# Fitting a nanobody to a calcineurin-like phosphoesterase domain

A protein surface that mixes oily side chains, charged groups and exposed backbone poses several chemical problems at once. A binder has to cover the nonpolar parts closely while repaying each polar group for the water it displaces. Here the surface belongs to a calcineurin-like phosphoesterase domain-containing protein, and the binder is a nanobody. All structures and binding outcomes below are computed predictions, and none comes from an assay.

Target sequence: MNAPSHYIFTHKGVDKVVCAHAGIRDDFIGKENKRIKDFCRYGDVAGMDEKGKPIRKDWFLQHQGNLCIVWGHDPKPEPLIVNNTINIDQGLVFGGKLTAYRYPENTFEFVHAIKNYSGKVEDNPLNKKD

Starting nanobody: QVQLVESGGGLVQPGGSLRLSCAASGSVADFEKMGWYRQAPGEQRESVASMDKDGTTDYADSVKGRFTISRDNAKNTVALQMNSLKPEDTAVYYCHALLRRGIILDPYWGQGTQVTVSS

The predicted pose of the binder on its target:
Amino acid sequence: MNAPSHYIFTHKGVDKVVCAHAGIRDDFIGKENKRIKDFCRYGDVAGMDEKGKPIRKDWFLQHQGNLCIVWGHDPKPEPLIVNNTINIDQGLVFGGKLTAYRYPENTFEFVHAIKNYSGKVEDNPLNKKD
Amino acid sequence: QVQLVESGGGLVQPGGSLRLSCAASGSVADFEKMGWYRQAPGEQRESVASMDKDGTTDYADSVKGRFTISRDNAKNTVALQMNSLKPEDTAVYYCHALLRRGIILDPYWGQGTQVTVSS
Repeated sequence: MNAPSHYIFTHKGVDKVVCAHAGIRDDFIGKENKRIKDFCRYGDVAGMDEKGKPIRKDWFLQHQGNLCIVWGHDPKPEPLIVNNTINIDQGLVFGGKLTAYRYPENTFEFVHAIKNYSGKVEDNPLNKKD
Repeated sequence: QVQLVESGGGLVQPGGSLRLSCAASGSVADFEKMGWYRQAPGEQRESVASMDKDGTTDYADSVKGRFTISRDNAKNTVALQMNSLKPEDTAVYYCHALLRRGIILDPYWGQGTQVTVSS
């Protein structure tokens, strides 16, 4: 499996949007190695908690500059915009919605889930606080 | 424009105590989350302590039992009581706040206050 860890999209010849499955650090953008691939796949994880869930760090608070980073993997009940990063994972599998982001219009479109496809009720990630 | 101003930093001996304070230009009760980050030279900022709108606190493992975050709505401040200080706590400490506006979560940072733990 050799898909790129992230994609850089241009608009009118200028880089504008970066898509990375679970986010990306500024110093990783435009580069490719195993560390970068693991970060973009799994996110900024500092180990596991007592329940075996990842302890996620807030990489997006340190993002600087004009590139918009679009990411997911860590479901949120609504899109979350922080520091020109946009989480568009609204947990379709968990009964939430499929989110699309439109650039340059900066608008969202949604398709709502019919049901909770995961089977998880008690540990549904859409019920957690950010 | 939200502004955050830290005070209370300084030089202290190992085992000592300091109390940091953060004054906000807006009401501290209105922020989704407030807290403290720190940054040692050559390292990324790390979360130290936070308090959400409901008063729920979270602490880094390295400071649990030694540091206490508190909010004083009358003084419009958030404070960090730091006890049993160690040289490893030496860093610039930043007040941090998150203001939620719908799906936008706006971060604000203070300019930082130096804490140095040294004999």

Residues are numbered sequentially along each chain, without an antibody numbering scheme. Mutations always refer to the binder.

In the starting model, the binder's CDR3 loop lies along the target strand L80–V82, with I103 and L105 hydrogen-bonding backbone to backbone with target I81. Binder H96 and P107 rest on target L61, in a helix, while D52 and D54 in CDR2 form salt bridges with target K129. This design is the first running best.

## Design 1: D54→E, H96→L, L105→Y

Binder D54 pairs with target K129, H96 rests on target L61, and L105 covers target L80 and V82. With these mutations included, the binder is predicted to underperform the running best.

No reliable bound arrangement emerges, so the new contacts are unknown. Tyrosine may be too bulky and polar for the leucine's place on the strand, although either accompanying mutation could be responsible.

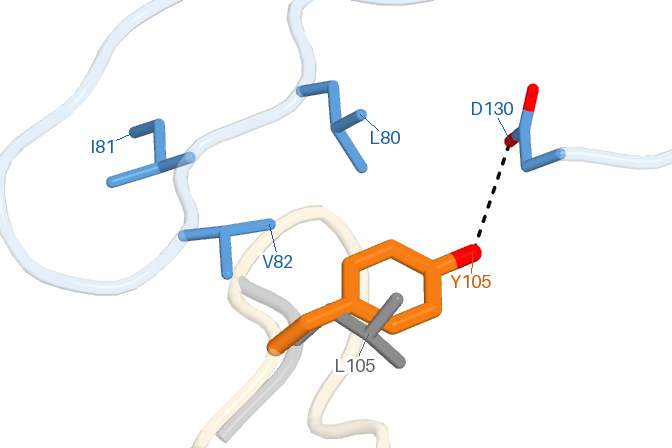
L105→Y beside target L80, I81, V82 and D130, with the old side chain gray, the new one orange and target residues blue. Throughout, dashed lines are the polar contacts of just the one model drawn; the text follows the consensus of the predictions, so the two can differ.

## Design 2: D54→W, L98→V, L105→I

Binder D54 and L105 change again, along with CDR3 residue L98, which grazes target L61. Once this variant is adopted, the modelled binder holds the target more loosely.

Its placement is uncertain. Valine and isoleucine branch closer to the backbone than leucine, which could spoil the fit, and tryptophan cannot keep the salt bridge.

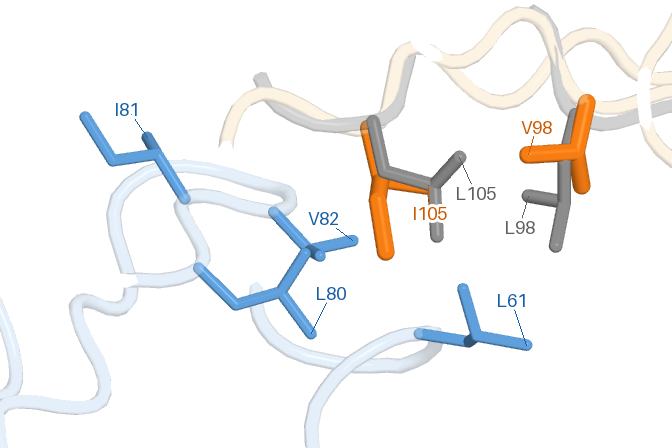
L105→I and L98→V, laid onto the earlier design's pose, with target L61, L80, I81 and V82.

## Design 3: L98→V, I103→L, P107→N

Binder L98 skims target L61, I103 lies against target P79, I81 and F108, and P107 meets target L61, V82 and N83. Given these mutations, the model expects diminished binding.

The complex does not settle into a dependable structure. Proline restricts the backbone, so replacing it may loosen CDR3.

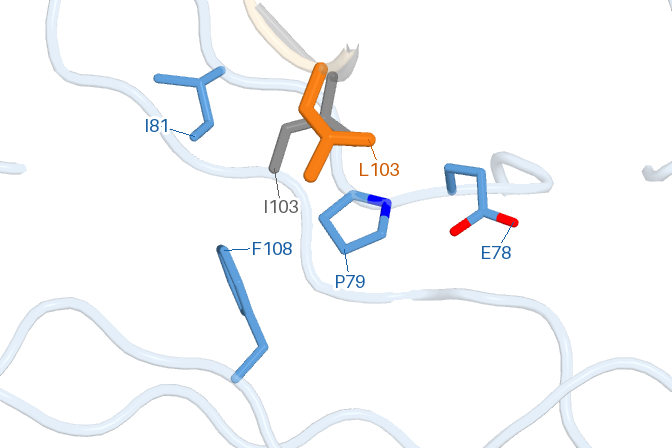
I103→L with target E78, P79, I81 and F108.

## Design 4: R100→F, I103→L, P107→N

The same mutations at 103 and 107 now accompany one at CDR3 residue R100, which brushes target L80 and D130. In the prediction, the combination seems to hurt binding.

Again the binder cannot be placed with confidence. The shared I103→L and P107→N are natural suspects, but neither is tested alone.

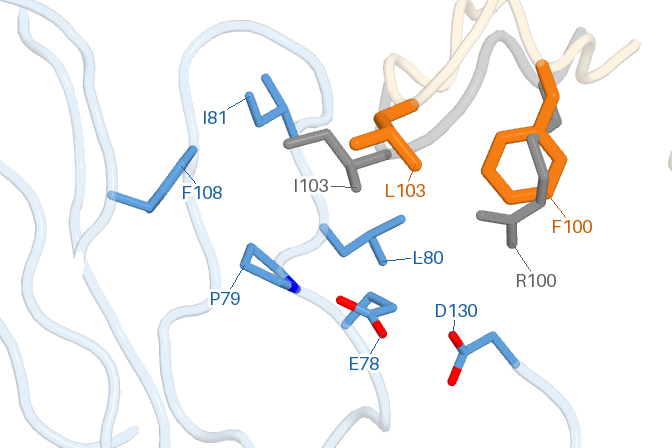
I103→L and R100→F, laid onto the earlier design's pose, with target E78, P79, L80, I81, F108 and D130.

## Design 5: D30→N, T57→A, D58→Y

Binder D30 in CDR1 and T57 and D58 in CDR2 have no lasting contact with the target. When these mutations are applied, predicted binding stays about flat.

The replacements also stay clear of the target, which probably explains their small effect. The starting design remains the running best.

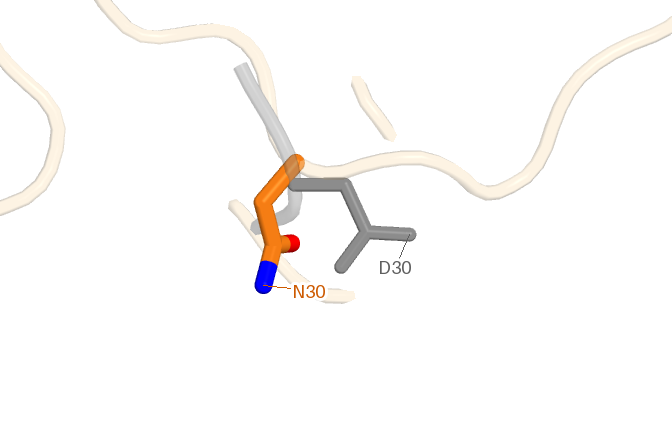
D30→N, with no target residue close enough to be drawn.

## Design 6: D54→Y, T56→R, I103→W

Binder D54 pairs with target K129, T56 has no steady partner, and I103 sits on target P79, I81 and F108. The computed result is an improvement on the running best, and all three mutations are carried forward.

Y54 now lies against K129, and R56 hydrogen-bonds to that lysine's backbone. W103 keeps the backbone bond to I81 and spreads over target E78, P79, F108 and F110. The broad indole plausibly covers this partly aromatic patch better than isoleucine, though the CDR2 mutations may share the credit.

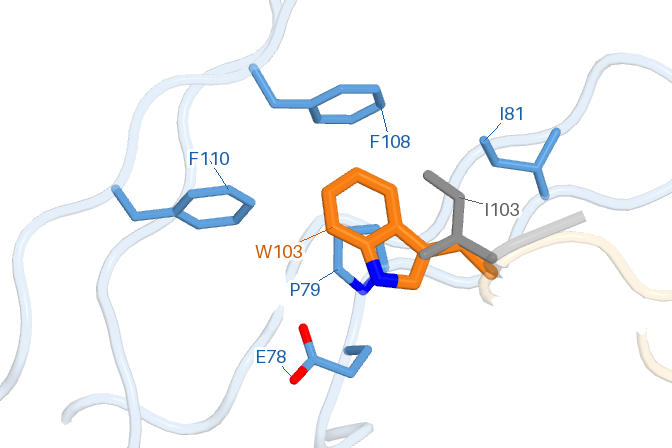
I103→W with target E78, P79, I81, F108 and F110.

## Design 7: Y54→F, R100→Y, I104→V

Binder Y54 rests on target K129, R100 grazes target L80, and I104 lies on target I81. With these mutations, the binder is expected to fall far below the running best.

No trustworthy pose is found. Valine may cover too little of I81, or an aromatic ring at 100 may disturb the loop, a possibility that design 4 also leaves open.

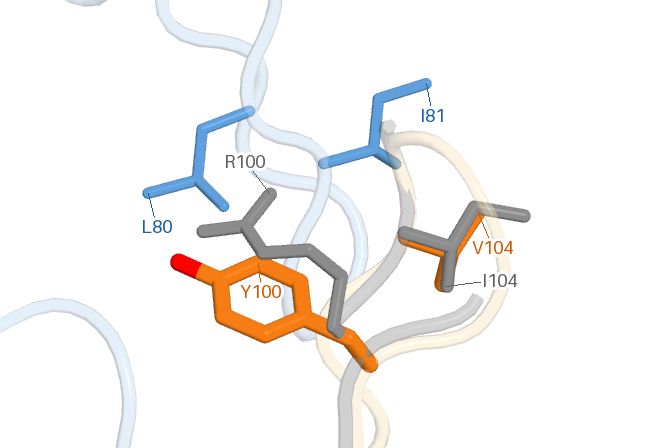
R100→Y and I104→V with target L80 and I81.

## Design 8: Y54→N, L105→Y, P107→E

Binder Y54 touches target K129, L105 covers target L80 and V82, and P107 now only skims target L61, V82 and N83. Once this variant is adopted, the predicted grip is much looser.

The model offers no convincing complex. Glutamate would bring a charge close to nonpolar L61 and V82, a likely cost, and tyrosine at 105 again appears in a losing design.

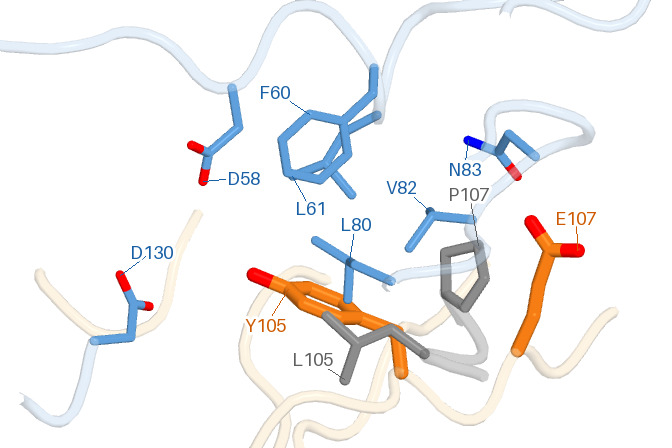
L105→Y and P107→E with target D58, F60, L61, L80, V82, N83 and D130.

## Design 9: K33→R, W103→I, D106→N

Binder K33 in CDR1 forms a salt bridge with the target's D58, W103 spans target E78, P79, F108 and F110, and D106 has no steady partner. Given these mutations, the model expects sharply diminished binding.

The new contacts cannot be read reliably. Returning to isoleucine presumably gives up the indole's coverage, but the starting design docks with isoleucine there, so the other mutations may matter too.

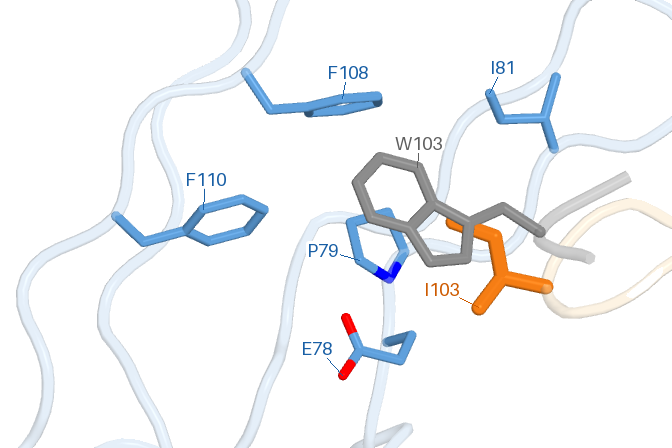
W103→I with target E78, P79, I81, F108 and F110.

## Design 10: D52→N, R56→Y, I104→L

Binder D52 has by now lost its salt bridge, R56 bonds to the backbone of target K129, and I104 lies on target I81. This set seems roughly neutral for predicted binding and is not kept.

N52 picks up a hydrogen bond to the K129 backbone, while Y56 only grazes that residue. L104 still covers I81, now joined by W103. The exchanges may simply balance out.

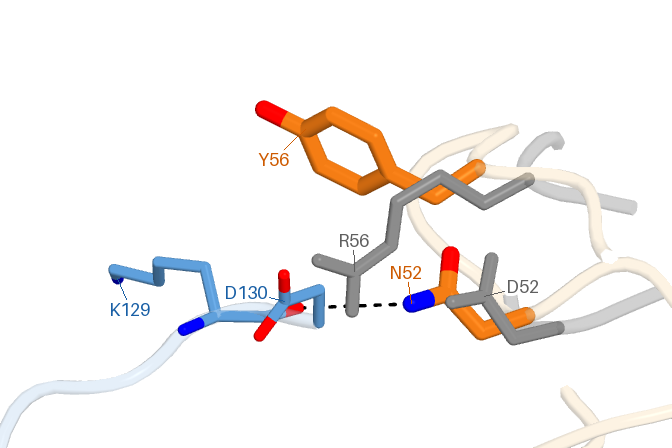
R56→Y and D52→N with target K129 and D130.

## Design 11: W103→F, L105→I, P107→L

Binder W103 covers the patch around target F108, L105 covers target L80 and V82, and P107 lightly touches target L61, V82 and N83. When these mutations are applied, predicted binding drops steeply.

No well-supported pose remains. Every replacement is nonpolar, which suggests that this stretch of CDR3 needs particular shapes as well as hydrophobicity.

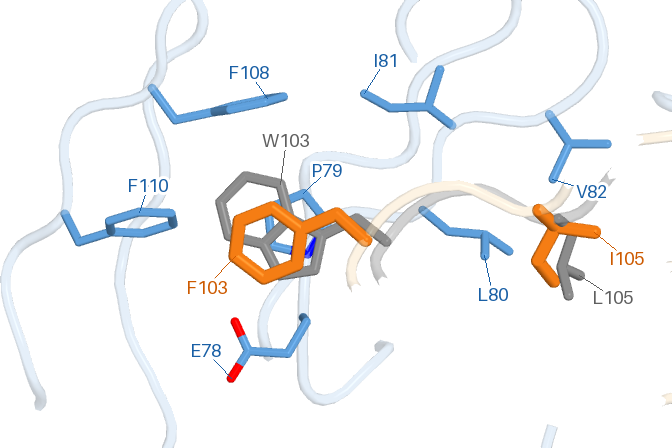
W103→F and L105→I with target E78, P79, L80, I81, V82, F108 and F110.

## Design 12: E32→D, Y54→F, I104→F

Binder E32 in CDR1 brushes target D130, Y54 rests on target K129, and I104 lies on target I81. The modelled binding improves on the running best, and all three mutations are kept.

D32 still brushes D130, and F54 loses steady contact with the target. F104 sits on I81, which W103 now also touches. Fuller burial of that isoleucine is a plausible reason, consistent with the smaller valine losing in design 7 and leucine holding level in design 10. Y54→F occurs both here and in design 7, so it does not decide the outcome alone.

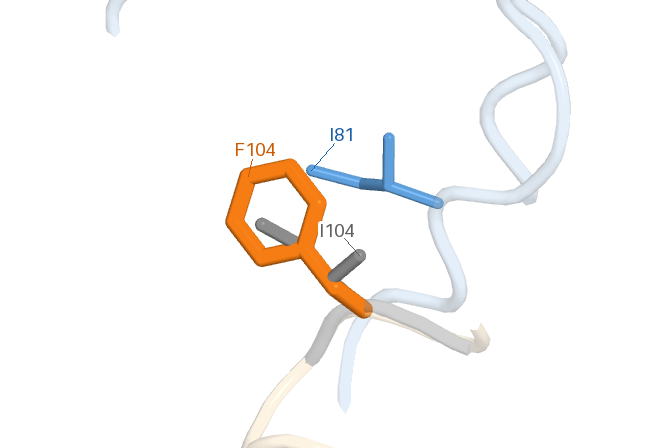
I104→F with target I81.

## Design 13: K53→R, F54→L, L98→D

Binder K53 and F54 have no steady target partners, while L98 now sits firmly on target L61. With these mutations, the binder is predicted to trail the running best by a wide margin.

The binding arrangement becomes uncertain. L98→D is the likeliest cause, because a carboxylate pressed against leucine would lose water without gaining a polar partner.

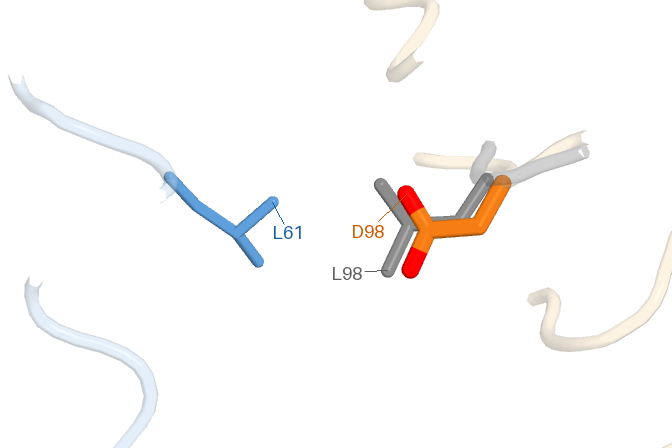
L98→D with target L61.

## Design 14: K53→Y, R56→W, P107→Q

Binder K53 makes no steady contact, R56 grazes target K129 and D130, and P107 skims target L61 and N83. Once this variant is adopted, the computed hold on the target is far weaker.

No pose is convincing, and such light contacts hardly explain so large a loss. Every design that replaces P107 fares worse, hinting that proline shapes the loop, though it never changes alone.

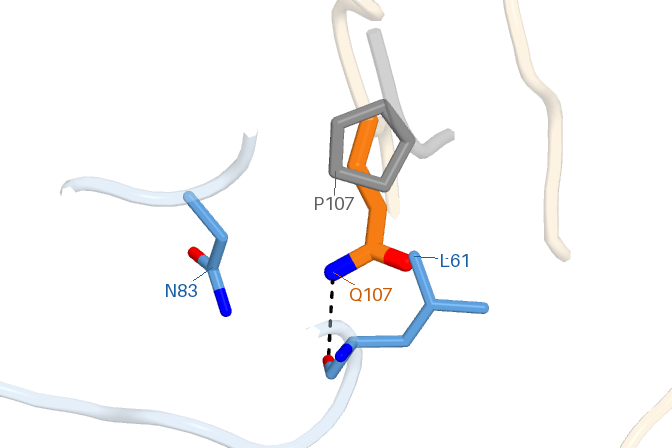
P107→Q with target L61 and N83.

## Design 15: F54→Y, D58→A, H96→I

Binder F54 and D58 have no lasting target contact, and H96 rests on target L61. Given these mutations, the model expects improved binding, and all three are carried forward.

Y54 and A58 make no steady contact either. I96 lies on L61, and P107 now presses against it too. An aliphatic side chain may suit that leucine better than polar histidine does. Design 1 loses with leucine at 96, however, so shape or accompanying mutations probably matter as well.

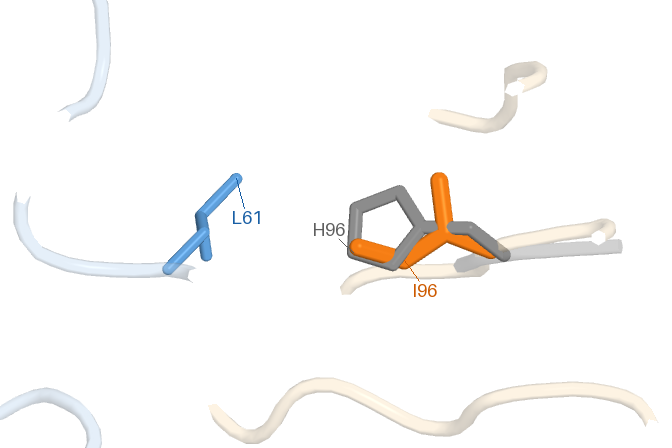
H96→I with target L61.

## The resulting nanobody

Design 15 is the best overall. It carries E32→D, D54→Y, T56→R, D58→A, H96→I, I103→W and I104→F relative to the start. Its predicted binding is far better, although confidence in the modelled interface is only moderate.

Final sequence: QVQLVESGGGLVQPGGSLRLSCAASGSVADFDKMGWYRQAPGEQRESVASMDKYGRTAYADSVKGRFTISRDNAKNTVALQMNSLKPEDTAVYYCIALLRRGWFLDPYWGQGTQVTVSS

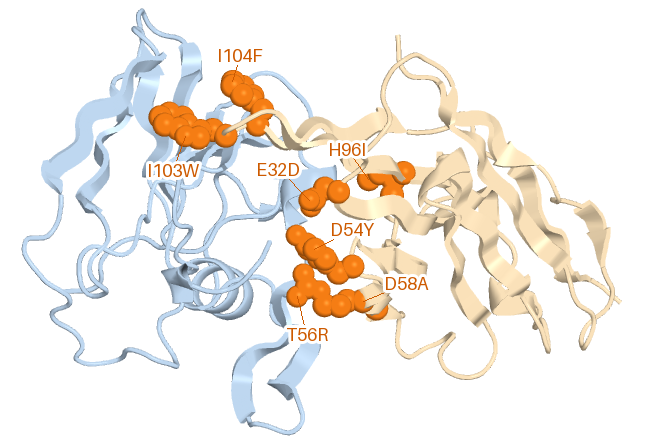
The whole final complex, with the target pale blue, the binder pale orange and side chains that differ from the start as orange spheres.

## What this target wants from a binder

The predictions favor a CDR3 that pairs with the target strand, with the backbones of binder residues 103 and 105 bonded to target I81. They favor tryptophan at 103 over target E78, P79, I81, F108 and F110, a large nonpolar residue such as phenylalanine at 104 on I81, and leucine at 105 across L80 and V82. Target L61 is best served by the nonpolar group of binder I96, L98 and P107.

Other contacts border this core. Binder K33 pairs with the target's D58, and in the framework Y37 rests on target Q62, the R45 backbone bonds to Q62, and Q44 bonds to target R25. The original salt bridges to target K129 appear dispensable.

The predictions argue against shrinking residues 103 or 104, replacing L105 or P107, putting a charge at 98, or placing an aromatic ring at 100. Because the mutations always come in groups, these preferences are inferences from recurring patterns and modelled contacts.